The surface covered by the binder, an antibody Fv, was a patch of β-strands and adjoining loops on a bacterial DUF306 domain-containing protein, with a mix of charged, polar and aromatic side chains. All structures and effects on binding described here came from computation, and none was measured.

Target sequence: MSKIDRRSALTFGLAAASAAMIEPAAAQTTGYKDTTPWPGVVVREYDGETPSLIPGFKTVSMRDIIMQPGSKTMGPPMMNAMVCHITEGELRLEQDEKTFTGKKNFVWTCNKDTKEQAFNDGNVVAIMRITDLKA

Starting antibody: VH: EVQLVQSGAEVKKPGSSVKVSCKASGGTLSGYAISWVRQAPGQGLEWMGAIRLTSGKANYAQKFQGRVTITADESTSTAYMELSSLRSEDTAVYYCARGILKSNYFDYWGQGTLVTVSS VL: NFMLTQPHSVSESPGKTVTISCTRSSGSIGNFYVQWYQQRPGSAPTTVIYEDKKRPSGVPDRFSGSIDSSSNSASLTISGLKTEDEADYYCQSLDYRTSSIIFGGGTKLTVL

Modelled complex:
């Protein structure tokens, strides 16, 4: 069983992005937008920022952080409160002064301005699904 | 081969402080931390805290917060643990151990340093 | 912090199998890796299981680790017991809120 086969949507999205200079705009509509801000890390932002019914938050949105083995995030402090869920693999999280490795299906939260860095120390692709709670 | 060599045994009076050293050799420090774990006579293992040698950031068990200070000198690959306001119940063997950051497992342990607190 | 509860002692005959339990009092045992250490009298601990069920080089395959999410516990199983397996055994896991390492209380294994 190949991990590459389970990631065909990511590979297809990257191939489509590479060819985007000449493809019609309709061929680029996939319900999400991928960026590669750091080596081996794809941020998949799903279309649709939805009005929130949760008191204290105006909107919610969702993204996946798709991390190749050996990759790490290098972003600024968190822009939003968020709920984080490891949907594949495992990740080592450095959260301000804390360090822990969560296994698949661990769920945790971050507040706005938390500095968090994720590391994929494993040998398979890891995915962190983030629900952003925007005030 | 990684080796952790600790300073020698100490006899201390109540109210004083002790500082134990742990020198690491034979490996990279990237991805590792040095933890301090103590064991009172006939008792189990008790984690005191850890430091990442590359960042100098330390983290302490709540029980020891305010009495323990863990430091490191990256240039000599040496970690230090200082325990203040010693009491007789601090009599123990103090171990340093190298922690793998990924899983927090201790792959190498020092030989242990006996600290005896008596009047 | 949470507690990891182990039986104080277990005993079994050479050639038999023993299982040492390690029960986590709060939070899921399955969210973080569990390690197992062996400590013989007068010696520093050594690792026999890391990352739930992996063995370091040199640890025989008669040592195995497992996780049971339904009982919120980890187990160390030693088959084909030998007299040299007589030791204290400690489990270890992480408290993610404080990044603290928590050890179980330890289990004395006697091989009769």
């Amino acid at each position: 069983m190949s991990k590459i086969d389970r990631r065909s949507a990511l590979t297809f999205g990257l191939a489509a992005a590479s060819a985007a200079m000449i493809e019609p705009a309709a061929a680029q509509t996939t319900g999400y937008k991928d960026t590669t801000p750091w080596p081996g890390v794809v941020v998949r932002e799903y279309d649709g920022e939805t009005p929130s019914l949760i008191p204290g938050f105006k909107t919610v949105s969702m993204r996946d952080i798709i991390m190749q083995p050996g990759s790490k995030t290098m972003g600024p402090p968190m822009m939003n409160a968020m709920v984080c869920h490891i949907t594949e693999g495992e990740l080592r999280l450095e959260q301000d002064e804390k360090t822990f490795t969560g296994k698949k299906n661990f769920v945790w939260t971050c507040n706005k301005d938390t500095k968090e860095q994720a590391f994929n120390d494993g040998n398979v692709v890891a995915i962190m699904r983030i629900t952003d709670l925007k005030a | 081969e990684v080796q952790l060599v600790q300073s020698g045994a100490e006899v201390k009076k109540p109210g004083s402080s002790v500082k134990v050293s742990c020198k690491a050799s034979g490996g990279t420090l990237s991805g590792y931390a040095i933890s301090w774990v103590r064991q009172a006579p006939g008792q189990g293992l008790e984690w005191m805290g850890a430091i990442r040698l590359t960042s100098g950031k330390a983290n302490y068990a709540q029980k020891f917060q305010g009495r323990v200070t863990i430091t490191a000198d990256e240039s000599t690959s040496t970690a230090y643990m200082e325990l203040s306001s010693l009491r007789s119940e601090d009599t123990a063997v103090y171990y340093c151990a190298r922690g793998i950051l990924k899983s927090n497992y201790f792959d190498y342990w020092g030989q242990g340093t006996l600290v005896t607190v008596s009047s | 912090n949470f507690m990891l509860t182990q039986p104080h002692s277990v005993s079994e005959s050479p050639g038999k199998t023993v299982t040492i339990s390690c029960t986590r009092s709060s939070g899921s045992i399955g969210n973080f890796y569990v390690q197992w250490y062996q400590q013989r009298p007068g010696s520093a601990p050594t690792t026999v299981i890391y990352e739930d069920k992996k063995r370091p080089s040199g640890v025989p395959d008669r040592f195995s680790g497992s996780i049971d999410s339904s009982s919120n516990s980890a187990s160390l199983t030693i088959s084909g017991l030998k007299t040299e397996d007589e030791a204290d055994y400690y489990c270890q896991s992480l408290d993610y809120r404080t990044s603290s390492i928590i050890f179980g209380g330890g289990t004395k294994l006697t091989v009769l």

Residues were numbered sequentially along each chain, without an antibody numbering scheme. In the starting model, all three light-chain CDR loops met the target, along with CDR-H2 and CDR-H3. Each trial was built on and compared with the best design so far, called the reference.

In trial 1, heavy-chain A33I scored above the starting design and became the reference. The alanine, in CDR-H1, had no consistent contact with the target, whereas isoleucine just reached target T99. The larger, branched side chain may have filled space at the edge of the interface, although the contact was marginal.

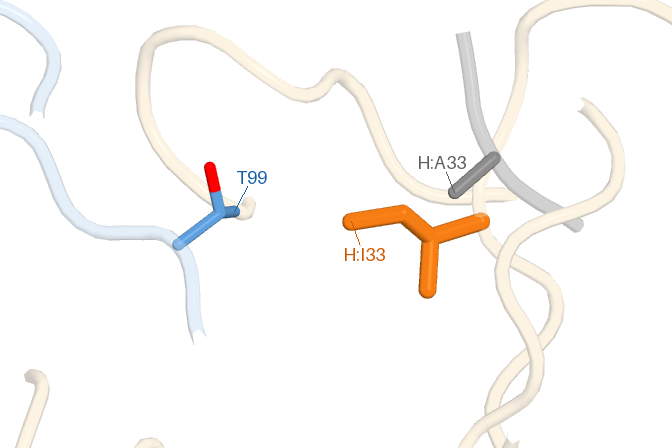
Heavy-chain A33I near target T99, with the old side chain in gray, the new one in orange and the target in blue. Only one of the repeated predictions is pictured each time, with dashes for its possible hydrogen bonds; the text counts only contacts that most of the models share.

Trial 2, heavy-chain L53F/light-chain S99G, was predicted to improve binding, and both mutations were carried forward. Neither leucine nor phenylalanine at the CDR-H2 position engaged the target consistently. In CDR-L3, serine had rested against target K98 and hydrogen-bonded to the backbone of target T99, while glycine only grazed K98. A salt bridge between heavy-chain K57 and target E97 also disappeared. These contacts did not explain the gain, and neither mutation could be credited alone.

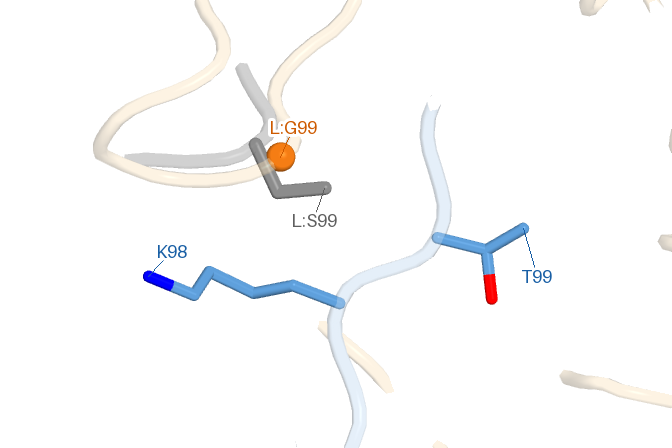
Light-chain S99G with target K98 and T99.

Light-chain R97I, in trial 3, scored about level with the reference and was not kept. Both residues at this CDR-L3 position made a backbone hydrogen bond to target K98, and light-chain Y96 gained one to the same residue. A main-chain contact depends little on the side chain, which may explain the tolerance.

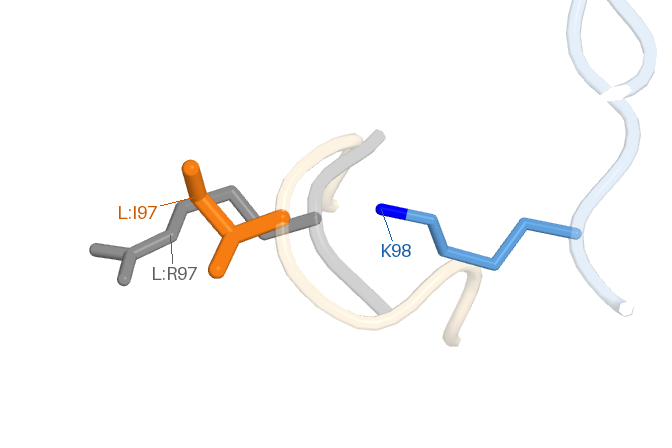
Light-chain R97I with target K98.

Predicted affinity was lower with light-chain Y96I in trial 4. The CDR-L3 tyrosine lay against target F100, F106 and W108. Isoleucine kept both phenylalanine contacts and made a backbone hydrogen bond to target K98, but no longer reached W108. This aromatic cluster appeared to suit a broad ring better than a shorter aliphatic group, and tyrosine was retained.

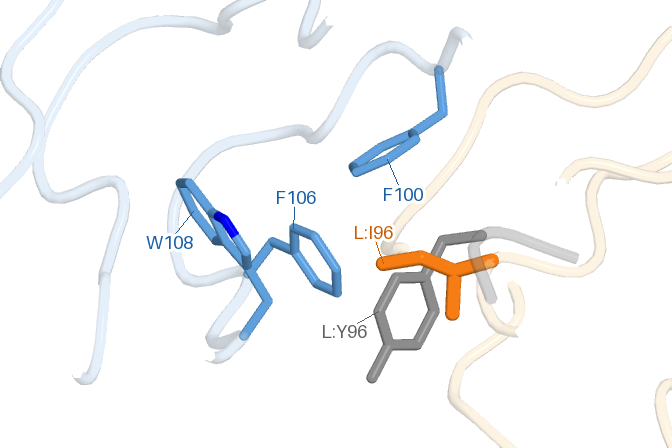
Light-chain Y96I with target F100, F106 and W108.

In trial 5, heavy-chain R52F scored below the reference and was discarded. The CDR-H2 arginine formed a salt bridge with target E94 while lying near the like charge of target R92. Phenylalanine leaned on target T99 instead. Elsewhere, light-chain F32 gained contact with target F100, and light-chain Y96 a backbone hydrogen bond to target K98. The salt bridge seemed to be worth more than these additions and any relief from repulsion.

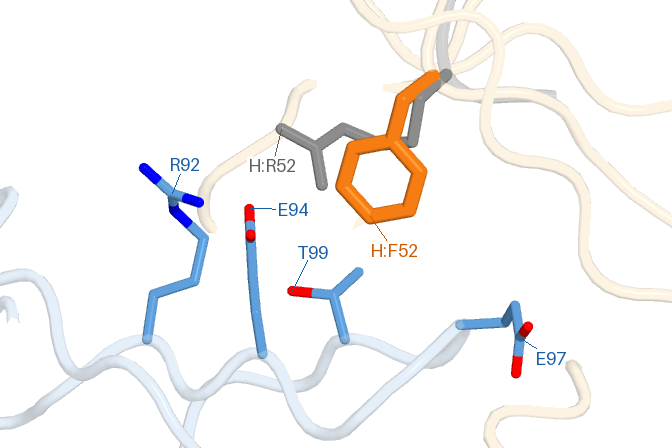
Heavy-chain R52F with target R92, E94, E97 and T99.

Trial 6 combined heavy-chain N59D/light-chain F32N and was predicted to impair binding severely. In the reference, the CDR-H2 asparagine touched target E97, and the CDR-L1 phenylalanine covered target G102 and F106. The variant could not be placed reliably on the target and was dropped. A negative charge beside E97 and the loss of an aromatic partner for F106 were both plausible causes, but could not be separated.

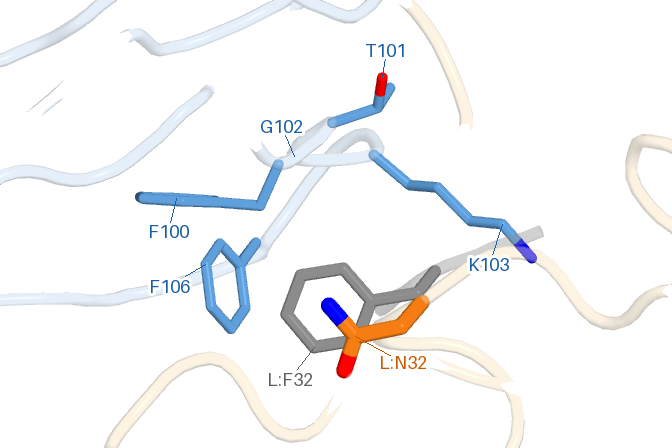
Light-chain F32N with target F100, T101, G102, K103 and F106.

With light-chain N31D/Y96V in trial 7, predicted affinity was far lower, so the reference stood. In CDR-L1, aspartate preserved the asparagine's backbone-to-backbone hydrogen bond with target K103 and its contact with target F106. Valine, like isoleucine earlier, kept target F100 and F106 and added a backbone bond to target K98, but lost W108. Light-chain Y33 also lost contact with target T101. Reduced aromatic packing may have contributed, although a cost from the new charge could not be excluded.

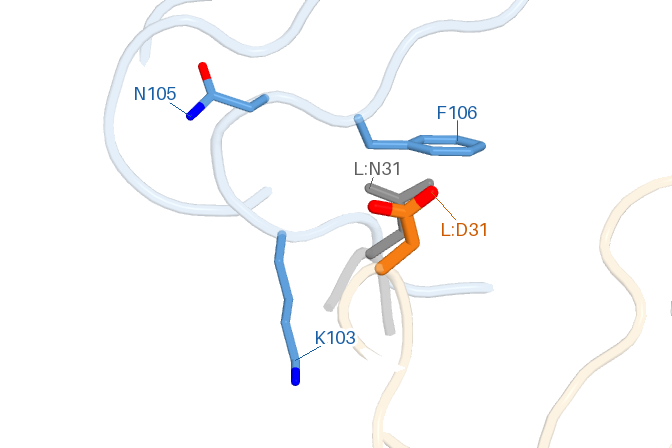
Light-chain N31D with target K103, N105 and F106.

Light-chain Y33E scored far below the reference in trial 8 and was rejected. This CDR-L1 tyrosine hydrogen-bonded to target E90 and nestled against E90, T101 and K103. With glutamate, the model gave no dependable binding orientation. Removing the ring while placing a carboxylate near that of E90 probably exchanged a favorable contact for repulsion.

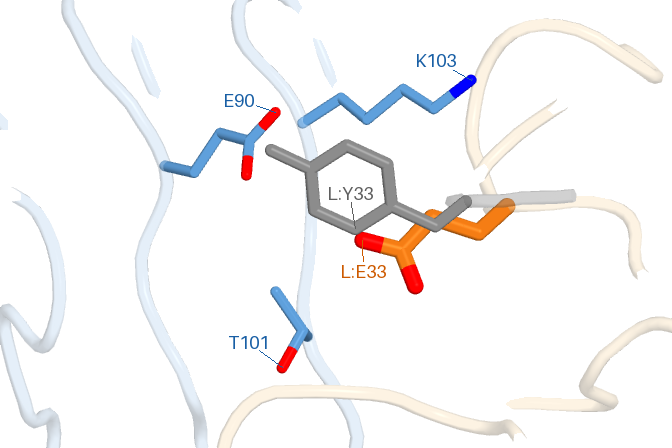
Light-chain Y33E with target E90, T101 and K103.

Trial 9, light-chain G99A, left predicted affinity essentially unchanged. Alanine settled against target K98, which the CDR-L3 glycine had only brushed. The added methyl group appeared to fit without offering a clear benefit, and glycine stayed in the reference.

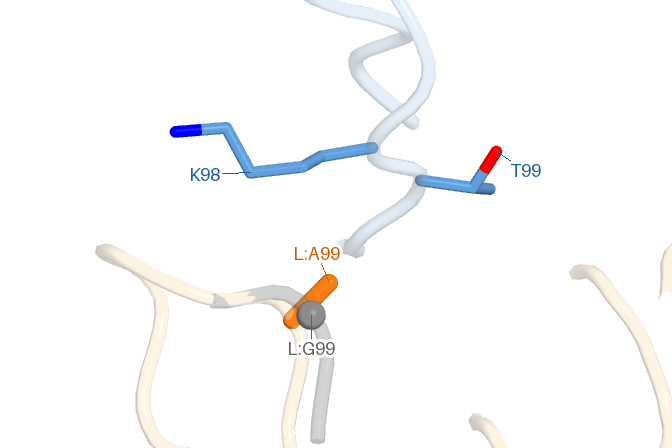
Light-chain G99A with target K98 and T99.

In trial 10, light-chain Y33K was predicted to impair binding and was not adopted. Lysine formed a salt bridge with target E90, but gave up the tyrosine's packing against target E90, T101 and K103. Heavy-chain K102 meanwhile lost its own salt bridge to E90. The new lysine thus seemed to displace an existing partner, leaving little to offset the missing ring.

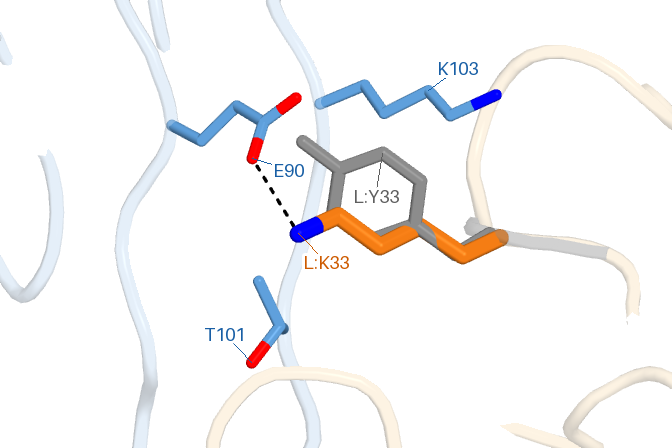
Light-chain Y33K with target E90, T101 and K103.

Light-chain Y33V/Y96V, in trial 11, scored far below the reference and was set aside. It removed both the tyrosine that hydrogen-bonded to target E90 and the one that spanned target F100, F106 and W108, and no reliable complex emerged. Valine was probably too short for either role, in keeping with the earlier substitutions at these sites, but the share of each mutation was unknown.

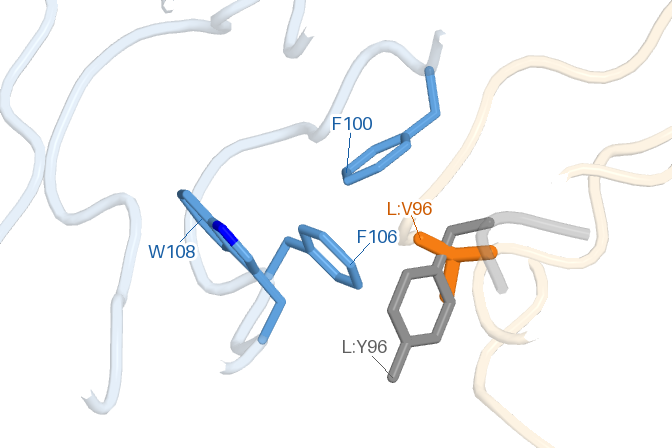
Light-chain Y96V with target F100, F106 and W108.

For heavy-chain L101F/K102F in trial 12, predicted affinity was much lower, and the original CDR-H3 was kept. The leucine had lain against target R92. The lysine had formed a salt bridge with target E90, made a backbone hydrogen bond to target T101 and touched target D121. The variant's position on the target was too uncertain to assign contacts. Loss of the positive charge, crowding by bulky rings on a polar surface, or both could have been responsible.

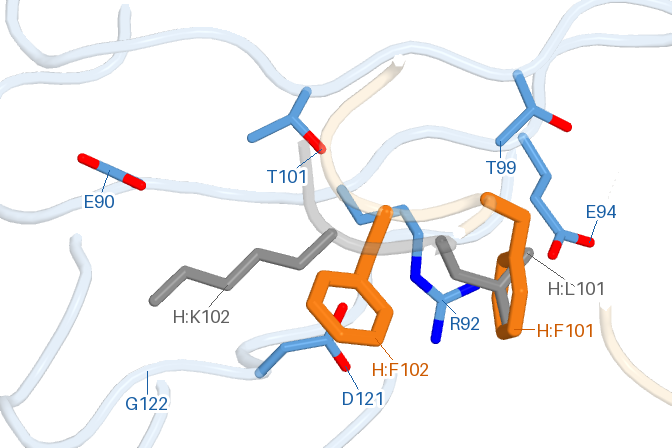
Heavy-chain L101F/K102F with target residues including E90, R92, T101 and D121.

Trial 13, light-chain D52Q, was predicted to impair binding greatly and was not carried forward. The CDR-L2 aspartate formed a salt bridge with target K103, which the neutral glutamine scarcely reached. The bridge between heavy-chain K102 and target E90 vanished too, suggesting that the aspartate helped to hold a wider set of charged contacts in register.

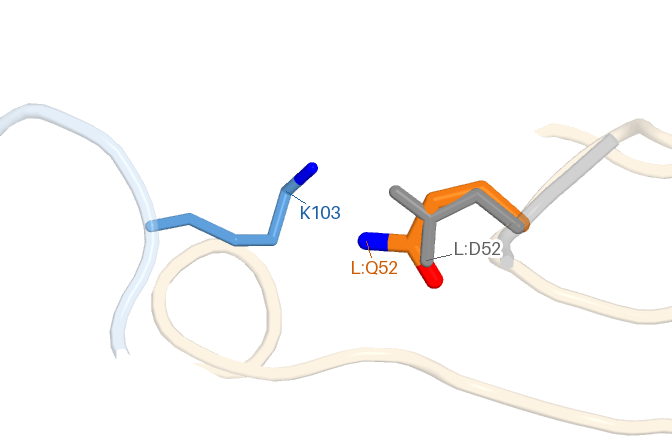
Light-chain D52Q with target K103.

In trial 14, light-chain L94I scored above the reference and replaced it. Leucine and isoleucine at this CDR-L3 position both sat against target F100, so the contacts alone did not account for the difference. Branching closer to the backbone may have given a better fit to the ring while preserving hydrophobic character.

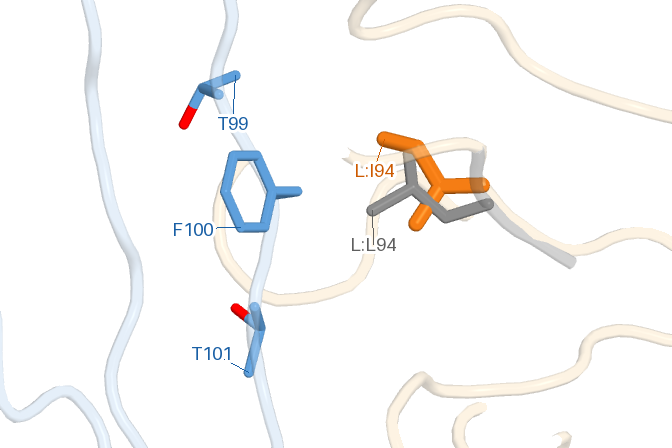
Light-chain L94I with target T99, F100 and T101.

The best design overall came from trial 14 and carried heavy-chain A33I/L53F and light-chain L94I/S99G. It scored far above the starting antibody, and its interface was predicted with moderate confidence. In this model, heavy-chain I33 had come to pack against target T99.

Final antibody: VH: EVQLVQSGAEVKKPGSSVKVSCKASGGTLSGYIISWVRQAPGQGLEWMGAIRFTSGKANYAQKFQGRVTITADESTSTAYMELSSLRSEDTAVYYCARGILKSNYFDYWGQGTLVTVSS VL: NFMLTQPHSVSESPGKTVTISCTRSSGSIGNFYVQWYQQRPGSAPTTVIYEDKKRPSGVPDRFSGSIDSSSNSASLTISGLKTEDEADYYCQSIDYRTGSIIFGGGTKLTVL

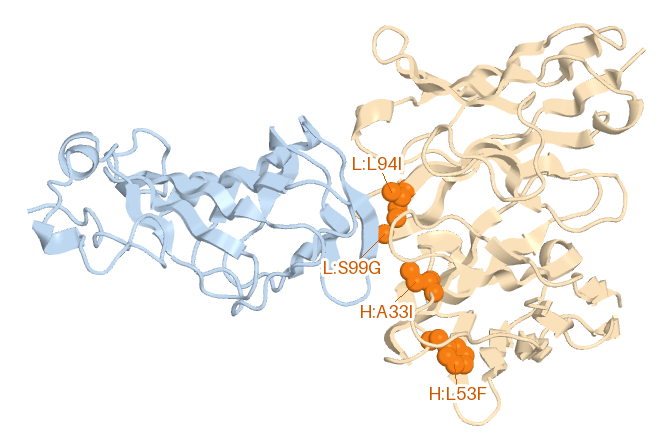
The whole final complex, with the target in pale blue, the binder in pale orange and side chains that differ from the start as orange spheres.

For this target, the predictions favored a binder that paired the exposed charges and covered the aromatic cluster. The charged region was best served by an acidic side chain at light-chain 52 facing target K103, and by basic side chains at heavy-chain 52 and 102 facing target E94 and E90, respectively, although position 102 was never changed alone. Target E90 also favored tyrosine at light-chain 33, which supplied a hydrogen bond and packing together. The cluster of target F100, F106 and W108 favored a large aromatic residue at light-chain 96, probably another at light-chain 32, and isoleucine at light-chain 94. Near target T99, isoleucine was preferred to alanine at heavy-chain 33, while light-chain 97 and 99 tolerated the changes tried. The predictions argued against neutralizing salt-bridge partners, shrinking the interface aromatics, placing an acid beside a target glutamate, or adding a lysine to compete for a charge that was already paired.